# Designing a minibinder against an Actinomycetes transcriptional regulator

Target sequence: MPRNRLAVHKARIERAVGRTRAAHAGEGYAVVRQALAEALEDEGAGRVVPQVVDHLAMQISTGRANDGGQQAP

Starting binder: SIHNITIELPMKSKLSDETVEAVKSRLRSSGLENISDQGILLVVFKIEAQRRELRRRYGSRPKGARIFITIDGGNVRVRAEPVN

Co-folded model of the target and the binder:
């Protein structure tokens, strides 16, 4: 099961997201973001840049794939 | 500068190492040769969010997704359309 660094990091992040979604899906963004940051540390994901944390926290908080912007005119 | 990349990916139930490598290769061949690992992961996670949304919306009907990636400096936007 040797994988490059990118795949290993992704898998750890996905486990953190799964835990956070199970516990906090649909909760306010700030709560979700804090919980995700803690889960990322617990999973040993290493340094995760803010843009990734922000995106994932928003996905968990809203339960949607969109970035939260309006799409229709 | 602004980069606009299009890639088609199958609707797999789980993200694979092949998908990560395909995205990395496509980004680099499109002029983003210096994109960081974290930048690649941001794109990958946004792709997965879009594929999940397509599955939620259309069930198992789509065979794949056409992914539109816009990268403007540090800002990454990803959209997807179903491919039948």
């Amino acid at each position: 099961m040797p994988r490059n660094r990118l795949a290993v990091h992704k898998a750890r992040i996905e486990r953190a997201v799964g835990r956070t979604r199970a516990a906090h899906a649909g909760e306010g963004y700030a709560v979700v973001r804090q919980a995700l940051a803690e889960a990322l540390e617990d999973e040993g994901a290493g340094r995760v840049v803010p843009q990734v944390v922000d995106h994932l926290a928003m996905q968990i908080s809203t339960g949607r794939a969109n970035d939260g912007g309006q799409q229709a005119p | 500068s602004i980069h606009n990349i299009t890639i088609e990916l199958p609707m797999k139930s789980k993200l694979s190492d092949e998908t990560v490598e395909a995205v990395k290769s496509r980004l680099r061949s499109s002029g983003l040769e210096n994109i960081s690992d974290q930048g690649i992961l941001l794109v990958v996670f946004k792709i997965e969010a879009q594929r999940r949304e397509l599955r939620r919306r259309y069930g198992s009907r789509p065979k794949g997704a056409r992914i539109f990636i816009t990268i403007d400096g540090g800002n990454v936007r990803v959209r997807a359309e179903p491919v039948n």

Every structure and outcome here is a model's prediction of the interface, and none comes from an experiment.

## Leu41 to Phe and Glu53 to Gln

The starting binder is our first template, the design each variant is compared with. In its second helix, Leu41 rests against target Leu6 and Lys10, while Glu53 grazes target Arg64 and Ala65. Mutating both brings a large predicted loss, and the binder cannot be placed reliably. A ring may crowd position 41, but either mutation could be responsible.

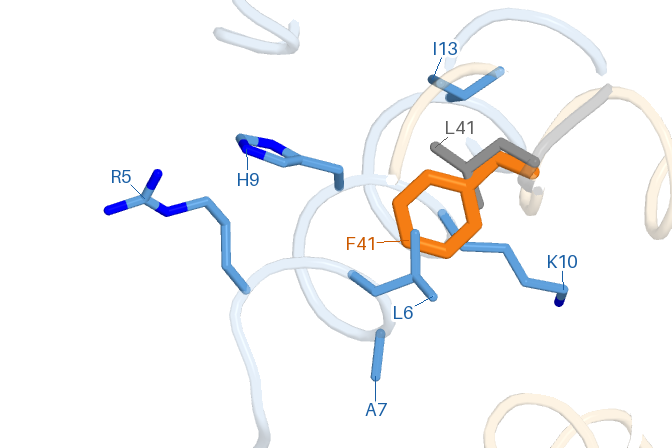
Leu41 to Phe, overlaid on the earlier pose near target Leu6, His9 and Lys10, with the old side chain gray, the new one orange and the target blue. In every panel, a dashed line is a polar contact in that particular model; the text follows the consensus of the predictions, so the two can differ.

## Ala49 to Met

Ala49, also in helix 2, touches target Ala65. Methionine is computed to be strongly unfavorable, leaving no dependable pose. There is probably too little room for a long side chain.

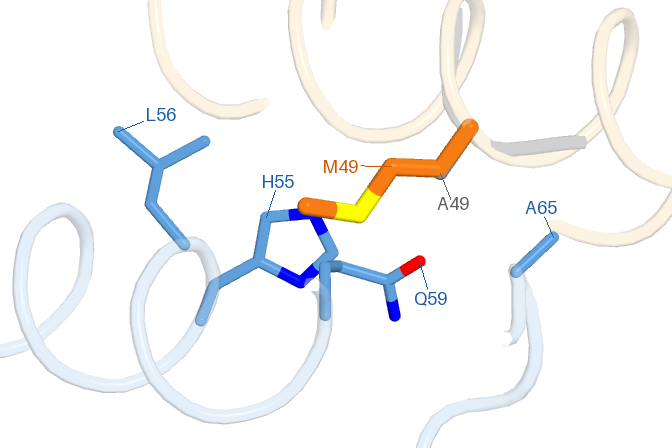
Ala49 to Met, overlaid on the earlier pose near target His55, Leu56, Gln59 and Ala65.

## Leu42 to Phe

Leu42 in helix 2 lies against target Gln51 and Val52. The variant underperforms in silico. The ring keeps both partners and reaches the target's tail, Gln70 to Pro73, but binder Phe45 loses target Val52. Extra bulk may disturb the neighboring packing.

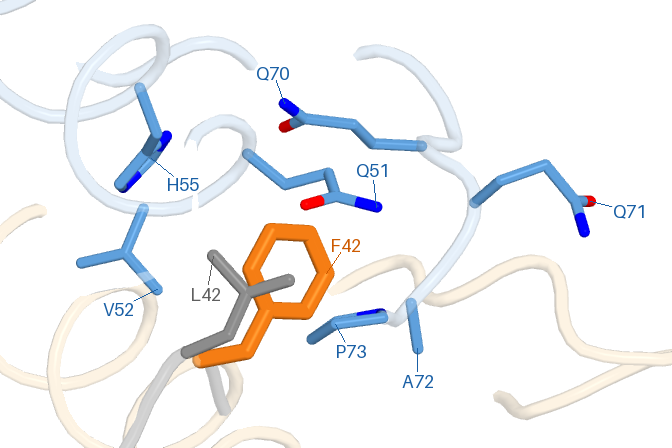
Leu42 to Phe beside target Gln51, Val52 and Gln70 through Pro73.

## Asn34 to Asp

Asn34 sits in a binder loop with no lasting hold on the target. Aspartate gives a predicted gain and enters the template. It makes no stable contact either, and the only new feature, binder Arg56 approaching the like-charged target Arg64, does not explain the result.

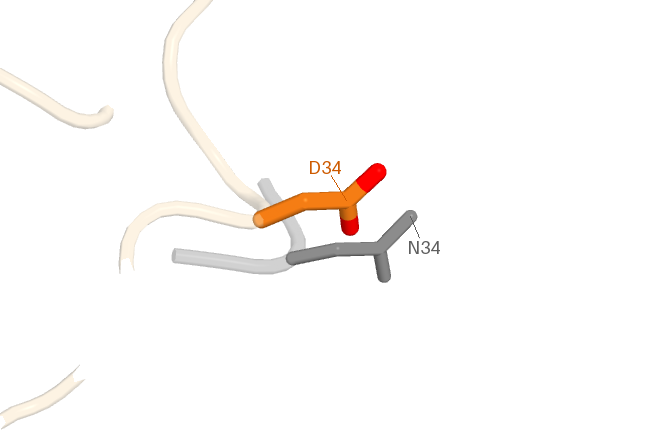
Asn34 to Asp, with no target residue near enough to draw.

## Glu21 to Arg and Arg56 to Gln

Glu21 in helix 1 hydrogen-bonds to target Asn4, and Arg56 in helix 2 lies against target Arg64. The double variant is predicted to bind worse. Arg21 only brushes Asn4, and Gln56 disengages from the target. Losing the hydrogen bond may outweigh any relief of charge repulsion, though neither mutation is tested alone.

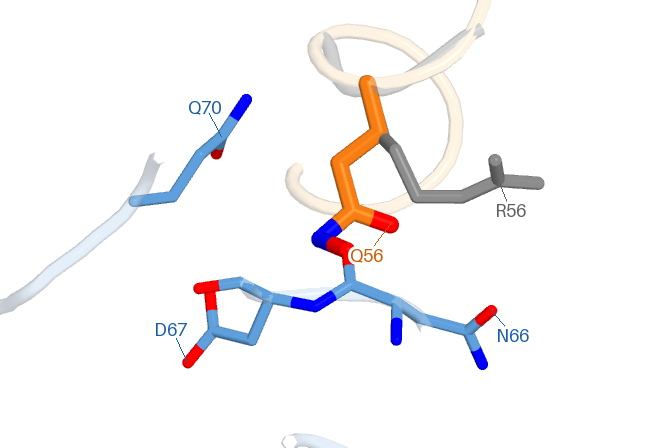
Arg56 to Gln near target Asn66, Asp67 and Gln70, with the old binder overlaid on the new pose.

## Met11 to Asn and Asn75 to His

Met11 is a loop residue that does not engage the target, while Asn75 in strand 3 touches target Gly69. This pair outperforms the template in silico, and both mutations are kept. Asn11 stays out of contact, but His75 lies along target Gln70 and Gln71 and hydrogen-bonds to the latter. That could help, although the credit cannot be divided.

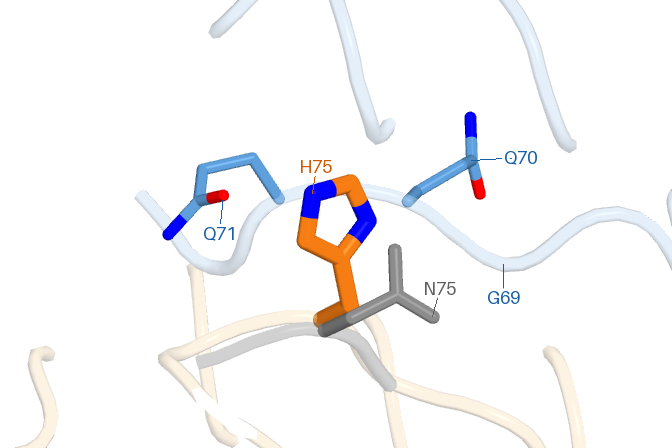
Asn75 to His beside target Gly69, Gln70 and Gln71.

## Phe45 to Tyr

Phe45 in helix 2 nestles among target Lys10, Ile13, Val52 and Leu56, with its backbone hydrogen-bonded to target His55. The predicted loss with tyrosine is large, and no trustworthy pose emerges. This largely nonpolar site probably accommodates a hydroxyl poorly.

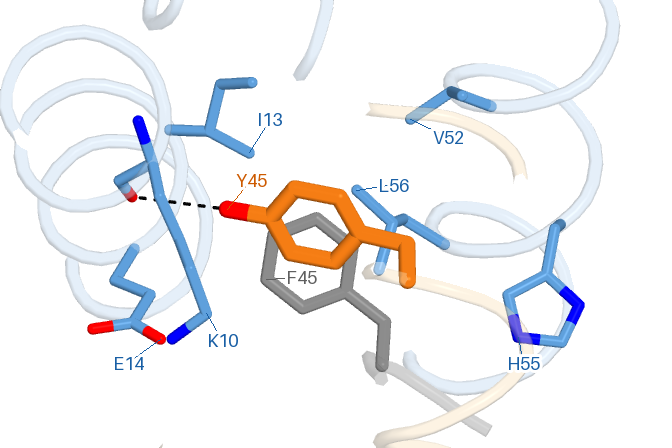
Phe45 to Tyr among target Lys10, Ile13, Val52 and Leu56.

## Val20 to Glu and His75 to Asn

Val20 in helix 1 contacts target Leu6 and Lys10, and His75 engages target Gln70 and Gln71. Together the mutations are computed to be highly unfavorable. Glu20 retains only Leu6, and Asn75 falls back to target Gly69. A charge in nonpolar packing and a lost hydrogen bond could both contribute.

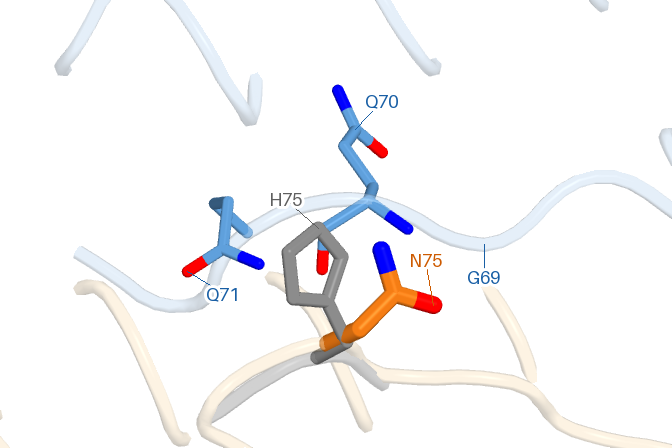
His75 to Asn beside target Gly69, Gln70 and Gln71.

## Phe45 to Met and Arg52 to Thr

Phe45 occupies the site around target Ile13, while Arg52 in helix 2 sits near another positive charge, target Arg21. The variant is predicted to bind far worse, and its placement is uncertain. Flexible methionine may be a poor substitute for a flat ring, but the threonine could also matter.

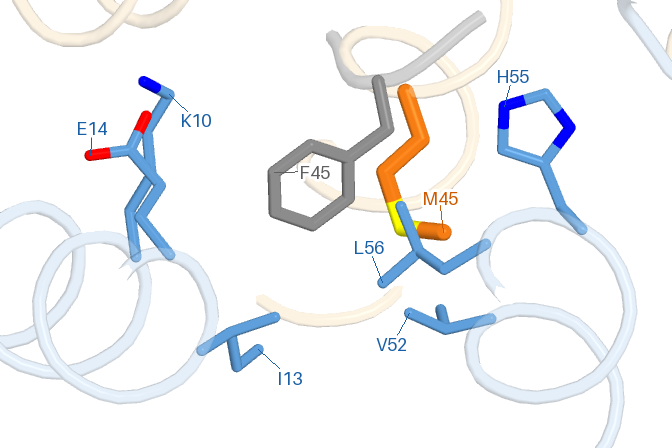
Phe45 to Met, overlaid on the earlier pose near target Lys10, Ile13, Val52 and Leu56.

## Glu53 to His

In this template, Glu53 just skims target Gly63. Histidine makes no appreciable predicted difference and is not kept. It finds no regular partner, and the binder moves, shedding contacts with target Gln70 and Pro73. Those tail contacts appear dispensable.

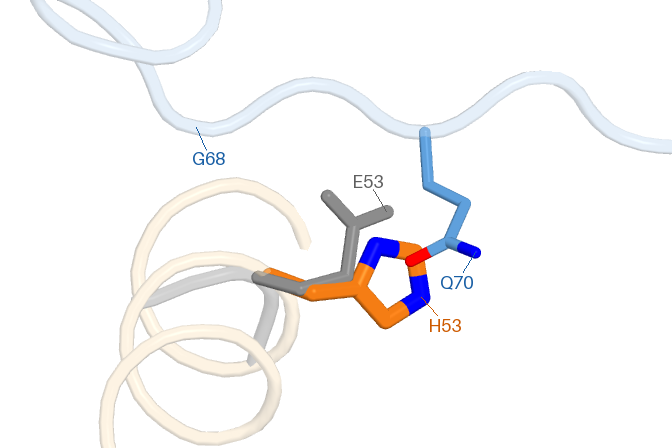
Glu53 to His near target Gly68 and Gln70, with the old binder overlaid on the new pose.

## Gln38 to Phe

Gln38 in helix 2 touches target His9, Val48 and Val49, and hydrogen-bonds to the backbone of target Arg47 and Val49. Phenylalanine underperforms severely in silico, with no credible pose. A ring cannot replace the amide's hydrogen bonds, which likely anchor this end of the helix.

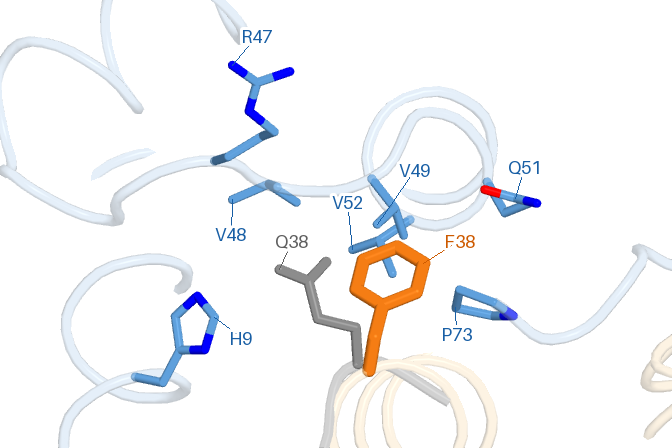
Gln38 to Phe, overlaid on the earlier pose near target His9, Arg47, Val48 and Val49.

## Phe45 to Leu

The Phe45 ring spans target Lys10, Ile13, Val52 and Leu56. A large predicted loss follows the change to leucine, which reaches only Leu56. Being hydrophobic is apparently not enough, since the side chain must also fill the space.

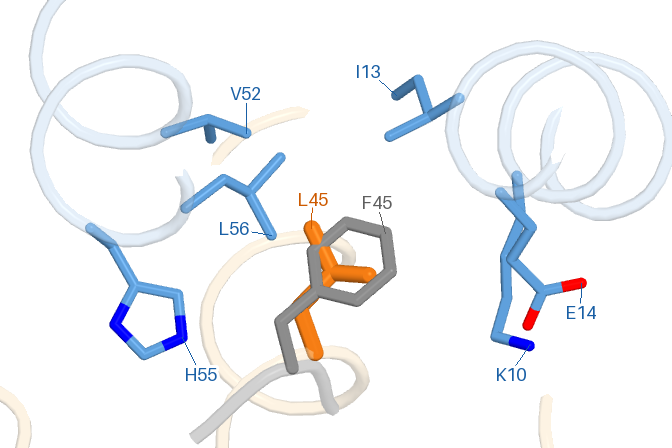
Phe45 to Leu among target Lys10, Ile13, Val52 and Leu56.

## Leu41 to Val

Leu41 now contacts target Leu6, His9 and Lys10. With valine, the design is predicted to bind much worse and has no well-defined pose. Valine is shorter and less suited to a helix, so this position may need leucine's particular shape.

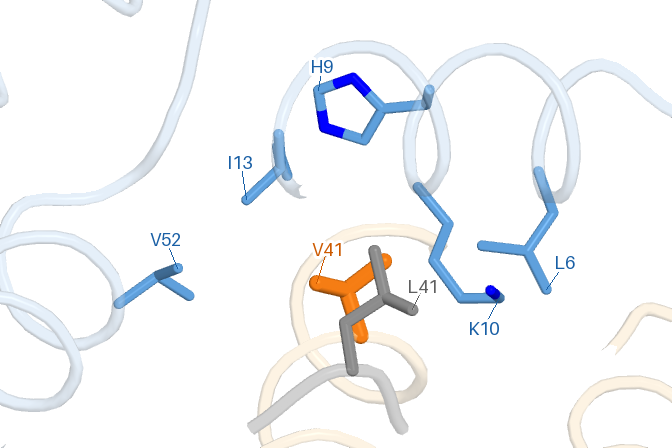
Leu41 to Val beside target Leu6, His9 and Lys10.

## His75 to Tyr

His75 lies along target Gln70 and hydrogen-bonds to target Gln71. The computed outcome is essentially unchanged, so histidine stays. Tyrosine covers target Gly69 through Gln71 without that bond, while nearby backbone hydrogen bonds rearrange. Either ring seems acceptable.

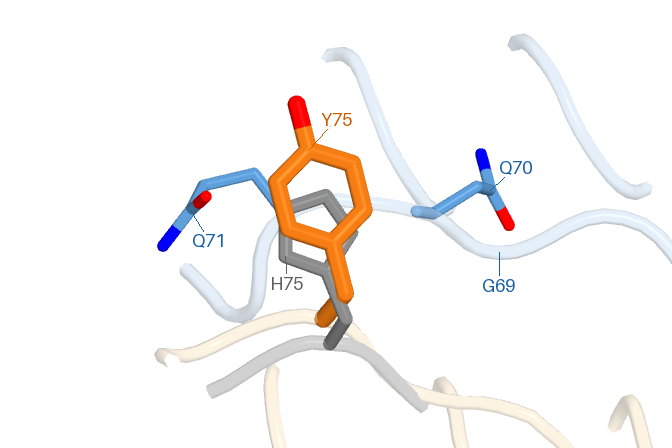
His75 to Tyr beside target Gly69, Gln70 and Gln71.

## Asp37 to Tyr and Gly74 to Gln

Asp37 in helix 2 forms a salt bridge with target Arg5 and touches target Leu6. Gly74, in a loop, shares a backbone hydrogen bond with target Ala72. The combination is computed to be very unfavorable, and the model cannot settle on a pose. Losing the charge pair or glycine's flexibility could each explain it.

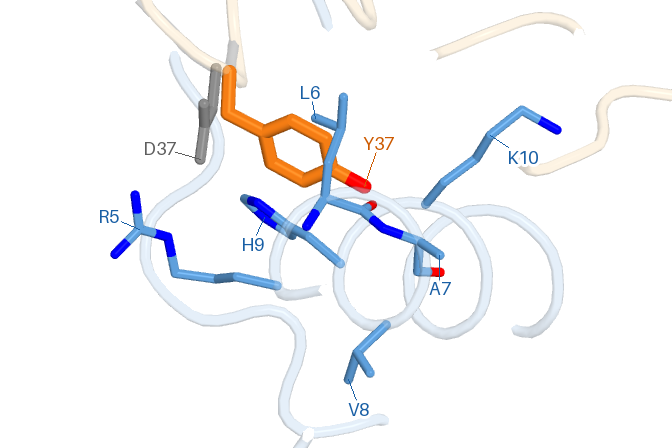
Asp37 to Tyr, overlaid on the earlier pose near target Arg5 and Leu6.

## Arg51 to Ile

Arg51 belongs to helix 2 but has no consistent partner on the target. Isoleucine is predicted to bind better and joins the template. It too stays clear of the target, while the binder repositions and releases target Gln70 and Pro73. The contacts offer no explanation, so the effect may be indirect.

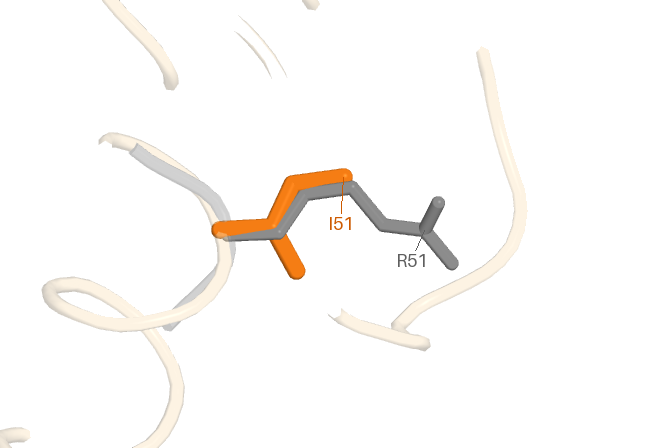
Arg51 to Ile, with the old binder overlaid on the new pose and no target residue near enough to draw.

## Phe45 to Tyr with Ile51 present

In the updated template, Phe45 still sits among target Lys10, Ile13, Val52 and Leu56. Tyrosine again underperforms by a wide margin in silico. This time it is modelled with the same partners, so the contacts alone do not account for the loss. The cost of burying a hydroxyl remains a plausible cause.

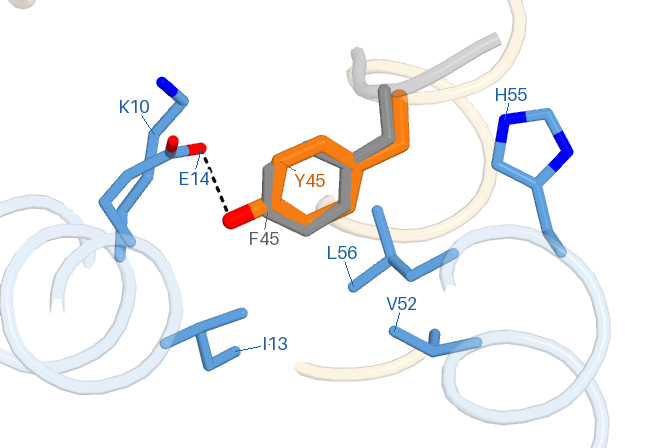
Phe45 to Tyr among target Lys10, Ile13, Val52 and Leu56.

## Lys14 to Ala

Lys14, in a binder loop, forms a salt bridge with target Glu14. Alanine produces a large predicted loss. That bridge disappears, as do the contacts of binder Glu48 and Val44 with target Lys10. The lysine probably supports a wider network of charges and packing.

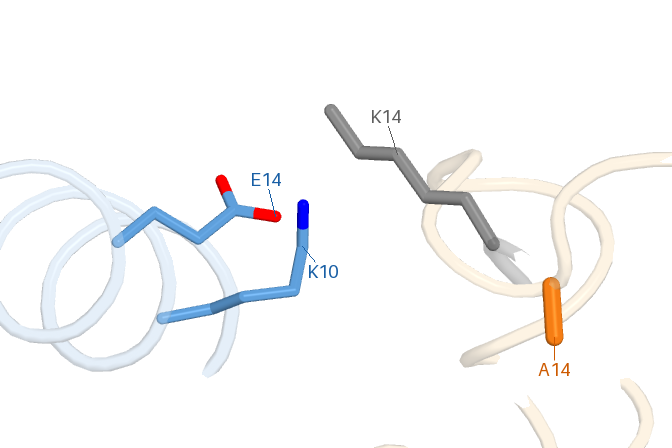
Lys14 to Ala near target Lys10 and Glu14.

## Lys46 to Ile

Lys46 in helix 2 leans against target His55. The mutation is computed to be unfavorable. Isoleucine keeps His55 and adds target Gly68, and the binder shifts so that Val76 and Val78 pair with the target backbone at Gly69 and Asp67. However, binder Arg52 loses its hydrogen bond to target Gln59, and the new contacts apparently do not compensate for the rearrangement.

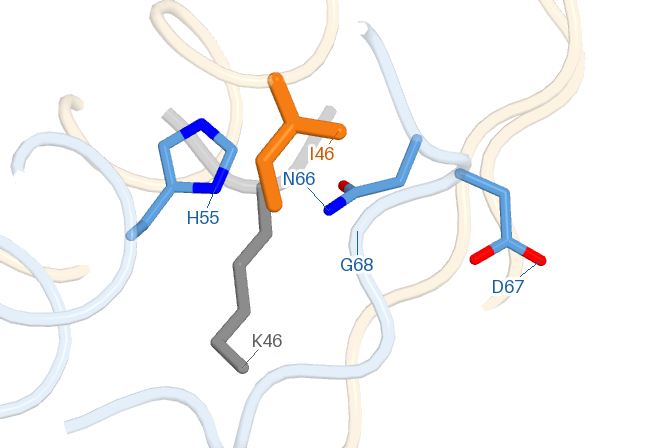
Lys46 to Ile beside target His55, Asp67 and Gly68.

## The final design

The best design carries Met11 to Asn, Asn34 to Asp, Arg51 to Ile and Asn75 to His. It is predicted to bind far better than the starting binder, with a confidently modelled interface.

Final sequence: SIHNITIELPNKSKLSDETVEAVKSRLRSSGLEDISDQGILLVVFKIEAQIRELRRRYGSRPKGARIFITIDGGHVRVRAEPVN

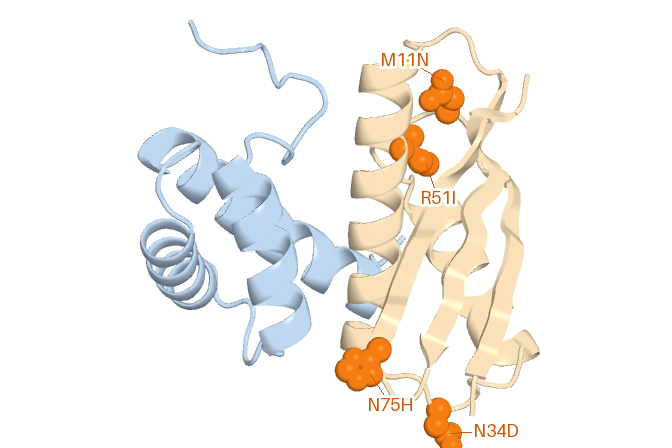
The final complex, with the target pale blue, the binder pale orange and the mutated side chains as orange spheres.

## What this target wants

The predictions favor a binder helix with closely fitted nonpolar side chains. Phe45 fills the site formed by target Lys10, Ile13, Val52 and Leu56, Leu41 meets target Leu6, His9 and Lys10, and Leu42 covers target Gln51 and Val52. Binder Val20 and Val44 extend this packing.

Around that core, they favor specific polar partners: Gln38 for the target backbone at Arg47 and Val49, Lys14 for target Glu14, and Lys46 against target His55. The final model also pairs binder Asp17, Glu21, Glu48 and Arg52 with target Arg3, Asn4, Lys10 and Gln59, respectively, though none of these is tested alone.

They disfavor a hydroxyl or a smaller side chain at binder position 45, shortening 41, adding bulk at 42 or 49, and removing the polar groups at 14 or 38. Extra contacts with the target's tail are no reliable route to a predicted gain. The retained mutations all lie outside the core, so the predictions favor preserving it and exploring the positions around it.